Student: The target is a DUF4488 domain-containing protein from Bacteroides caccae.

Target sequence: MNKNIKASLEGVWQICTHVEPLGYGKFDIQTGPYMKILSSDKNFFNIHLAITDERAVITAMGTYAQTSDCTYVEKIFKSRTDPELTGADSKLKFEFISENLLQISYQLPGRSLPSKEIWVRVIQPNLKQPELFPQTL

Starting minibinder: MKEEIKKIAEEPIKKLKEKGLIDLAYFIDFLADDDVETYEEVIFGFKMALFAAKNSNDEKFIKVAESLLKRLKKLK

In silico complex, binder last:
């Protein structure tokens, strides 16, 4: 863990399907159809971007709070994909691989292995080809 | 109410599409059109859209998103 990365969970994040270090602090990044917004007023919004159907689906919403240097919690006000999670807390571990590259891990009930996700900070969602150098985020 | 929301959202949707923010434009259109269940969900969604506009650092979109949210709050 890079203990001196000054980065905020606040941002617009898009799921990564591929992340490869290129050296010199650069990454080859491909993104997938999930977006997470962690706002400055401590709200969160998870969105599935179904581009082929010209739809966006709000999958969960609520508040978030960082609870340590490497953990944060999402308090779920509503989950459309898992309605039984409404009102529950989701505890997540996180690590900044870089200022704009966030790794999250969590343990789903009934799964034997923790889930891990990498999210890239974006200015706008991008489902197109990866770049060999850092995207303007 | 839905018609008023759609009218208020038309220009922000167009500007997002013109800036290549297509997925966010679909998100705004979705909130304005069909699957809004409550006024509170609408307000929550458009607050998040304002944050995304601020994240873009485009002053014109920020102003439009702020005006949109203010007008939406007056509908209740």
């Amino acid at each position: 863990m890079n203990k001196n990365i000054k980065a905020s969970l606040e941002g617009v994040w898009q799921i990564c399907t591929h992340v490869e270090p290129l050296g010199y602090g650069k990454f080859d990044i491909q993104t997938g159809p999930y977006m997470k917004i962690l706002s400055s007023d401590k709200n969160f919004f998870n969105i599935h971007l179904a581009i082929t159907d010209e739809r966006a689906v709000i999958t969960a919403m609520g508040t978030y709070a960082q609870t340590s240097d490497c953990t944060y919690v999402e308090k779920i006000f509503k989950s459309r994909t898992d309605p039984e999670l409404t009102g529950a807390d989701s505890k997540l571990k996180f690590e900044f691989i870089s200022e704009n590259l966030l790794q999250i891990s969590y343990q789903l009930p009934g799964r034997s292995l923790p889930s891990k996700e990498i999210w890239v900070r974006v200015i706008q969602p991008n489902l197109k080809q990866p770049e060999l150098f850092p995207q303007t985020l | 109410m839905k018609e008023e929301i759609k009218k208020i959202a038309e220009e922000p949707i167009k500007k997002l599409k013109e800036k290549g923010l297509i997925d966010l434009a679909y998100f705004i259109d979705f909130l304005a059109d069909d699957d809004v269940e409550t006024y509170e969900e609408v307000i929550f969604g458009f607050k998040m859209a304002l944050f995304a506009a601020k994240n873009s650092n485009d002053e014109k979109f920020i102003k439009v998103a702020e005006s949109l949210l203010k007008r939406l709050k007056k509908l209740k």

All structures and outcomes here are computed predictions, not measurements.

What does D29K+D33N do?

Tutor: Neither binder aspartate has a steady partner. The mutant ranks higher and becomes the running best. Lys29 forms a salt bridge with target Glu54, and Asn33 hydrogen-bonds to that glutamate's backbone. Removing negative charge near an acid probably helps, though neither change is isolated.

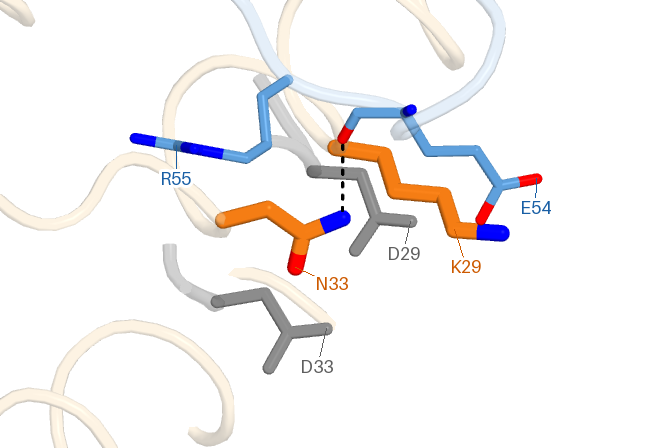
D29K+D33N near target Glu54 and Arg55, with the old binder overlaid on the new pose; old side chains are gray, new ones orange and target residues blue. In every panel, a dashed line is a polar contact in that particular model; the description keeps to bonds found in a majority of the models.

Student: What about F30L+E41D?

Tutor: Binder Phe30 lies against target Ile51, Glu54, Arg55, Ala56 and Leu127, while Glu41 pairs with target Lys78. This ranks lower, with no reliable pose. The smaller side chains may fall short of their partners.

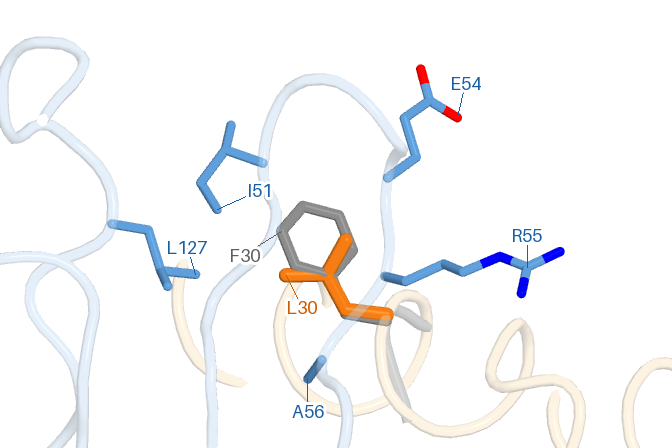
F30L among target Ile51, Glu54, Arg55 and Ala56.

Student: And L24Q?

Tutor: Binder Leu24 rests against target Gln124. Glutamine ranks far higher and is kept. It only grazes Gln124, but binder Phe27, Asp34 and Phe44 gain contacts. A polar side chain may suit this polar neighbor better.

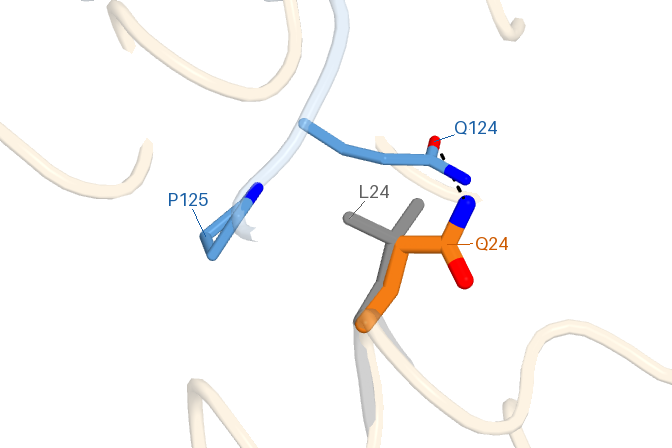
L24Q beside target Gln124 and Pro125.

Student: How does K29Y+E41A fare?

Tutor: Binder Lys29 and Glu41 form salt bridges with target Glu54 and Lys78, respectively. Without them the design ranks far lower and cannot be placed confidently. Losing both charge pairs is a plausible cause.

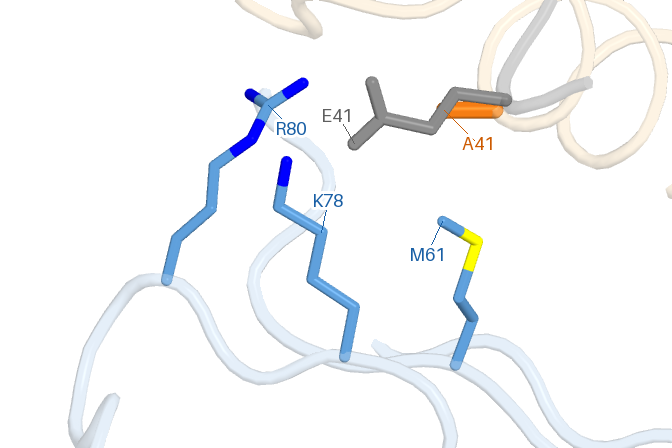
E41A overlaid on the earlier pose, near target Met61, Lys78 and Arg80.

Student: What happens with F27L?

Tutor: Binder Phe27 touches target Met35, Ile47 and Pro125. The mutant ranks far lower. Leucine merely brushes target Pro125 and Leu127, so this nonpolar patch seems to need the ring's reach.

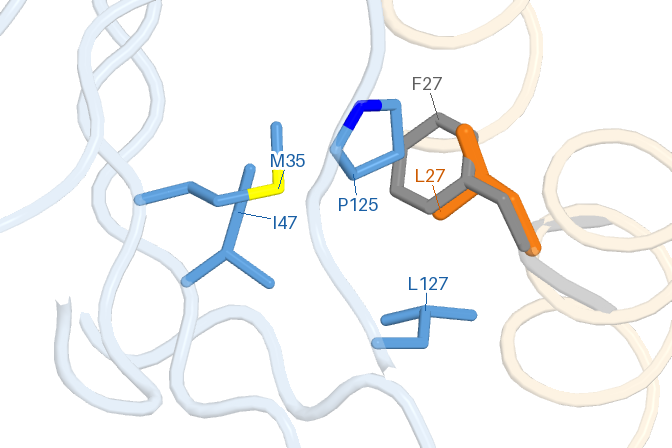
F27L with target Met35, Ile47, Pro125 and Leu127.

Student: And N33H+S56V?

Tutor: Binder Asn33 hydrogen-bonds to target Glu54's backbone, and Ser56 touches target Ile123. Together the changes rank far lower. His33 has no steady partner, while Val56 meets target Val12, Val122, Gln124 and Pro125. The pose shifts and binder Lys29 loses its salt bridge, so the new packing may come at the expense of polar contacts.

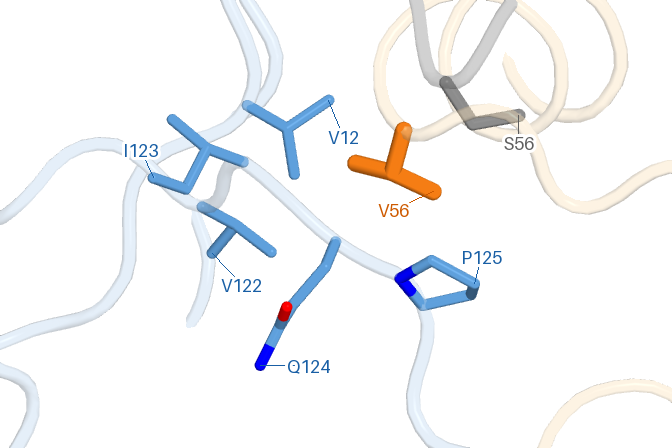
S56V near target Val12 and Val122 through Pro125.

Student: What does F51R do?

Tutor: Binder Phe51 covers target Glu10 through Val12 and Ile37 through Ser40. Arginine ranks far lower, leaving the pose uncertain. A flexible, charged side chain probably cannot replace a flat ring on these strands.

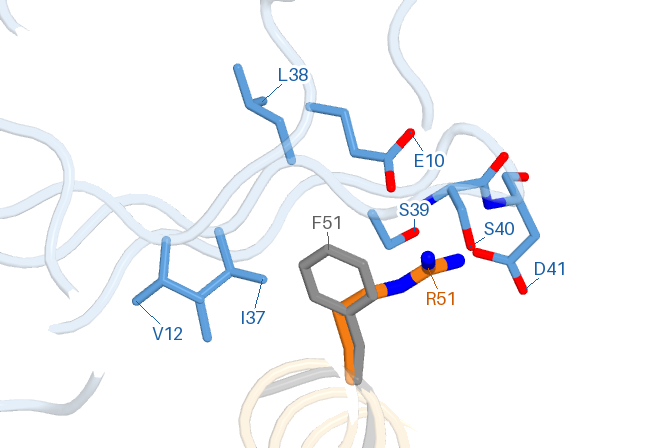
F51R overlaid on the earlier pose, near target Glu10, Val12, Ile37 and Ser39.

Student: And F51T, replacing that same ring?

Tutor: It ranks lower than the running best. Threonine reaches only target Ser39 and is apparently too small to cover the patch.

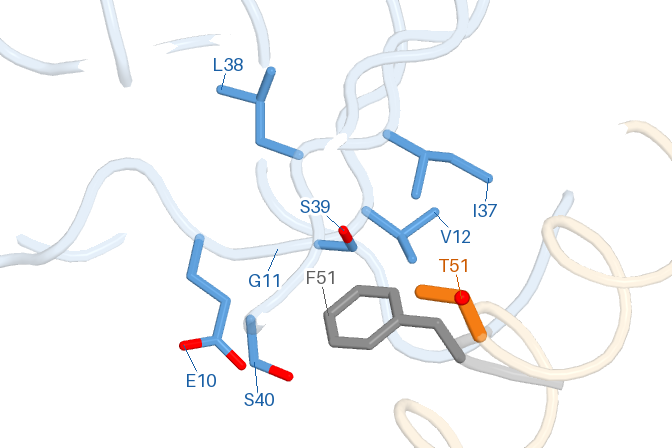
F51T with target Glu10 through Val12 and Ile37 through Ser40.

Student: What about Q24N?

Tutor: Binder Gln24 only skims target Gln124. Shortening it ranks lower. Asparagine skims the same residue, while binder Phe27, Asp34 and Met48 lose some packing. The local contact does not explain the difference.

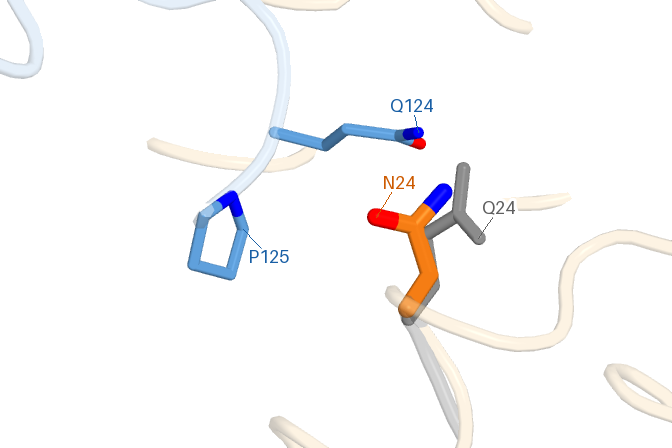
Q24N beside target Gln124 and Pro125.

Student: How does E37S do?

Tutor: Glu37, in the binder's loop, forms a salt bridge with target Lys78. Serine ranks higher and joins the running best. It lightly touches target Ile58 and Arg80, and some contacts elsewhere disappear, so the contacts offer no clear reason.

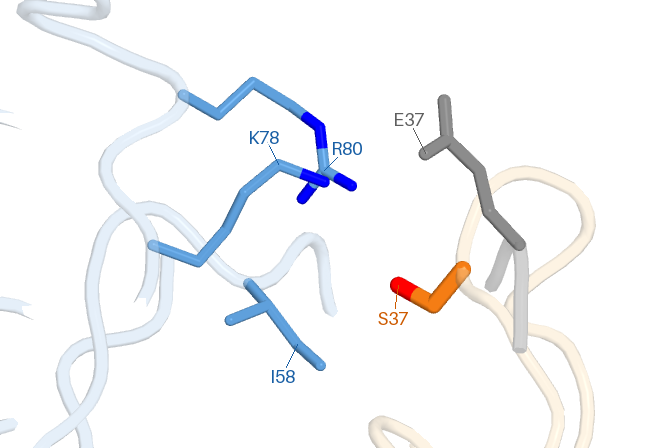
E37S near target Ile58, Lys78 and Arg80.

Student: And D34S+F44Q?

Tutor: Binder Asp34 grazes target Arg55, Ala56 and Ile58; binder Phe44 sits against target Asn43, Phe45 and Met61. The pair ranks lower. Ser34 makes only glancing contacts, and Gln44 keeps Phe45 and Met61 but loses Asn43. An amide may suit that greasy surface poorly, though both changes could contribute.

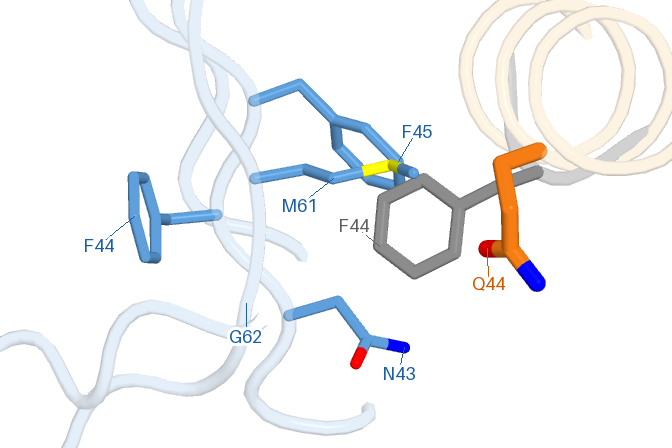
F44Q facing target Asn43, Phe45 and Met61.

Student: What comes of M48E?

Tutor: Binder Met48 contacts target Ile37, Ser39 and Asn43 through Phe45. The ranking is about unchanged, so methionine stays. Glutamate still touches Ile37 and Phe45 and hydrogen-bonds to Ser39, perhaps offsetting the lost packing.

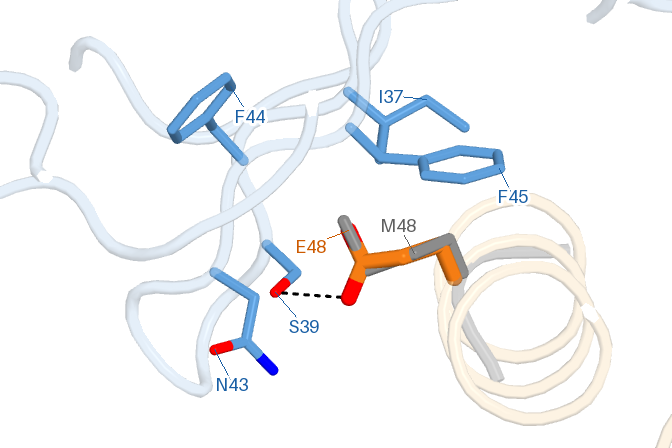
M48E among target Ile37, Ser39 and Phe45.

Student: And K29I+F51M?

Tutor: Binder Lys29 pairs with target Glu54, and Phe51 covers the patch around target Val12 and Ile37. This mutant ranks far lower, without a dependable pose. Losing the charge, the ring or both could be responsible.

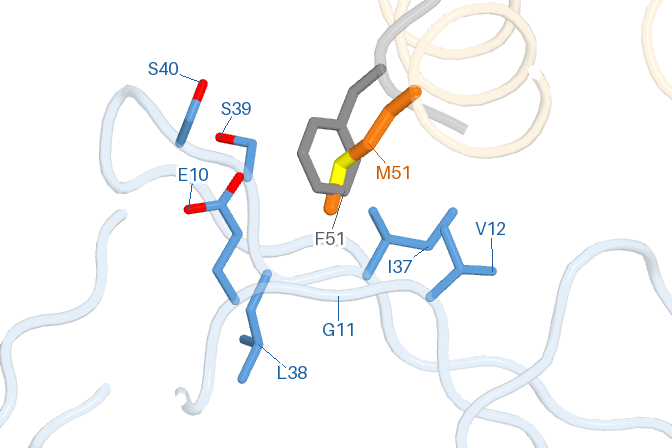
F51M near target Val12, Ile37 and Ser39.

Student: What about A52I?

Tutor: Binder Ala52 scarcely reaches target Val12 and Ile123. Isoleucine ranks far lower. It presses against target Val12 and Ile37, but binder Phe44 loses target Asn43 and Phe45. The added bulk may disturb how the helix sits.

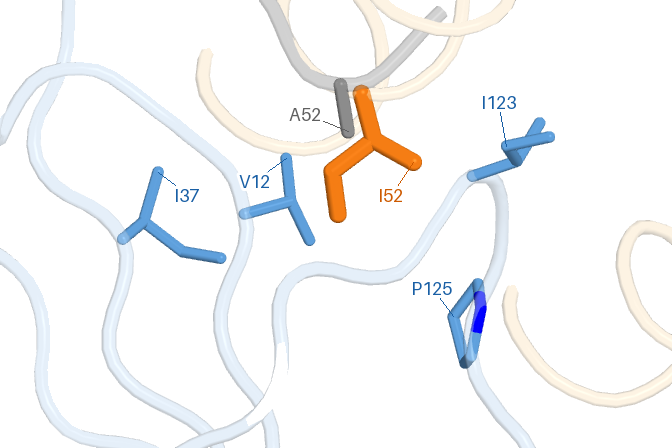
A52I with target Val12, Ile37, Ile123 and Pro125.

Student: How does D34S+V36Y fare?

Tutor: In the binder's loop, Asp34 brushes target Arg55, Ala56 and Ile58, and Val36 grazes target Arg80. The mutant ranks higher, and both changes carry forward. Ser34 hydrogen-bonds to target Ala56's backbone, Tyr36 rests on target Ile58, and binder Asp35 gains hydrogen bonds to Ile58 and Arg80. The whole loop seems to fit more closely.

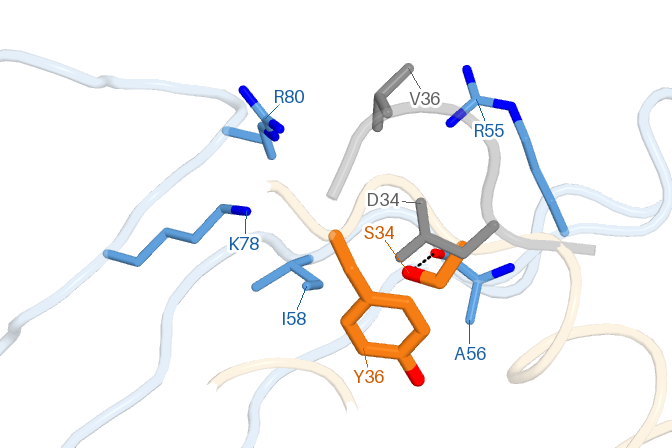
D34S+V36Y near target Ala56, Ile58 and Arg80.

Student: And S37E+F44M?

Tutor: Binder Ser37 now hydrogen-bonds to target Lys78 and Arg80, while binder Phe44 spans target Asn43 through Phe45, Met61 and Gly62. This ranks lower. Glu37 forms salt bridges with both basic residues, but Met44 touches only Phe45. Lost packing may matter, and glutamate already ranks below serine as a single change.

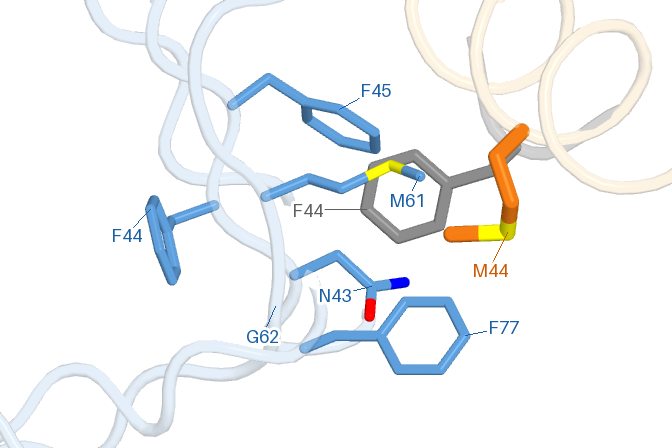
F44M facing target Asn43, Phe45, Met61 and Phe77.

Student: What does D23P+F44I do?

Tutor: Binder Asp23 skims target Pro125, Leu127 and Lys128, and binder Phe44 covers the patch just described. The combination ranks far lower. Pro23 meets target Gln124, and Ile44 retains only target Phe45 and Met61. Proline may strain its helix while isoleucine covers less surface, but their effects cannot be separated.

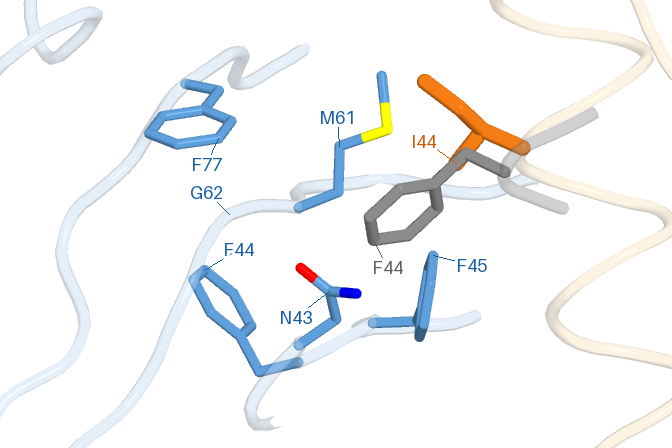
F44I near target Phe45, Met61 and Gly62.

Student: And F30M?

Tutor: Binder Phe30 lies against target Leu49, Ile51 and Glu54 through Ala56, sharing a backbone hydrogen bond with Ala56. Methionine ranks about level, so phenylalanine stays. Met30 keeps that bond and most of the packing and adds target Ala50, suggesting that a long nonpolar chain can substitute here.

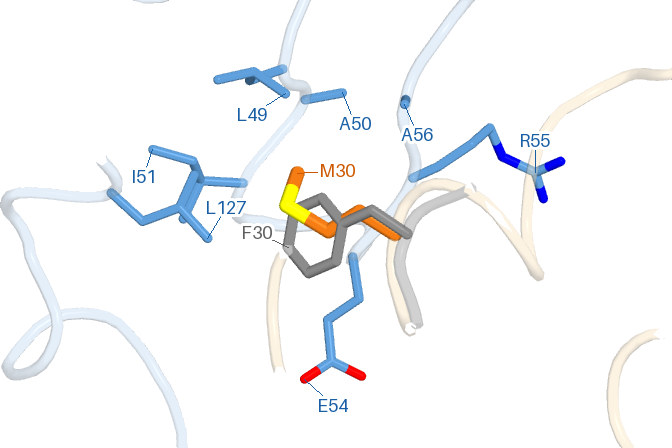
F30M among target Leu49 through Ile51 and Glu54 through Ala56.

Student: Which design is best overall?

Tutor: The one carrying L24Q+D29K+D33N+D34S+V36Y+E37S, which ranks far higher than the start and has a confidently predicted interface.

Its sequence: MKEEIKKIAEEPIKKLKEKGLIDQAYFIKFLANSDYSTYEEVIFGFKMALFAAKNSNDEKFIKVAESLLKRLKKLK

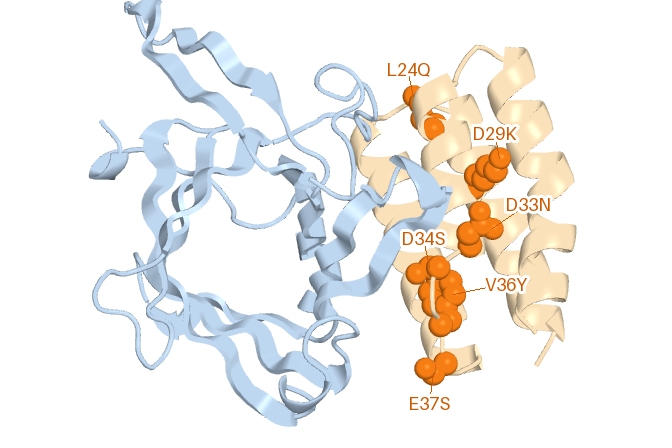
The final complex, with the target pale blue, the binder pale orange and side chains that differ from the start as orange spheres.

Student: What does this target want from a binder?

Tutor: The predictions favor aromatic rings on the binder's helices: Phe27 against target Met35 and Pro125, Phe51 over target Val12 and Ile37, and probably Phe44 on target Phe45 and Met61, though that evidence comes from paired changes. Binder position 30 accepts phenylalanine or methionine, and position 48 methionine or glutamate.

Around that core they favor polar partners: binder Gln24 by target Gln124, Lys29 and Asn33 by target Glu54, and Glu41 by target Lys78. In the binder's loop, they favor Ser34 with Tyr36 along target Ala56 and Ile58, and serine over glutamate at 37.

They disfavor replacing Phe27 or Phe51 with smaller side chains, putting arginine at 51, enlarging Ala52 to isoleucine, and removing the salt bridges of Lys29 and Glu41 together.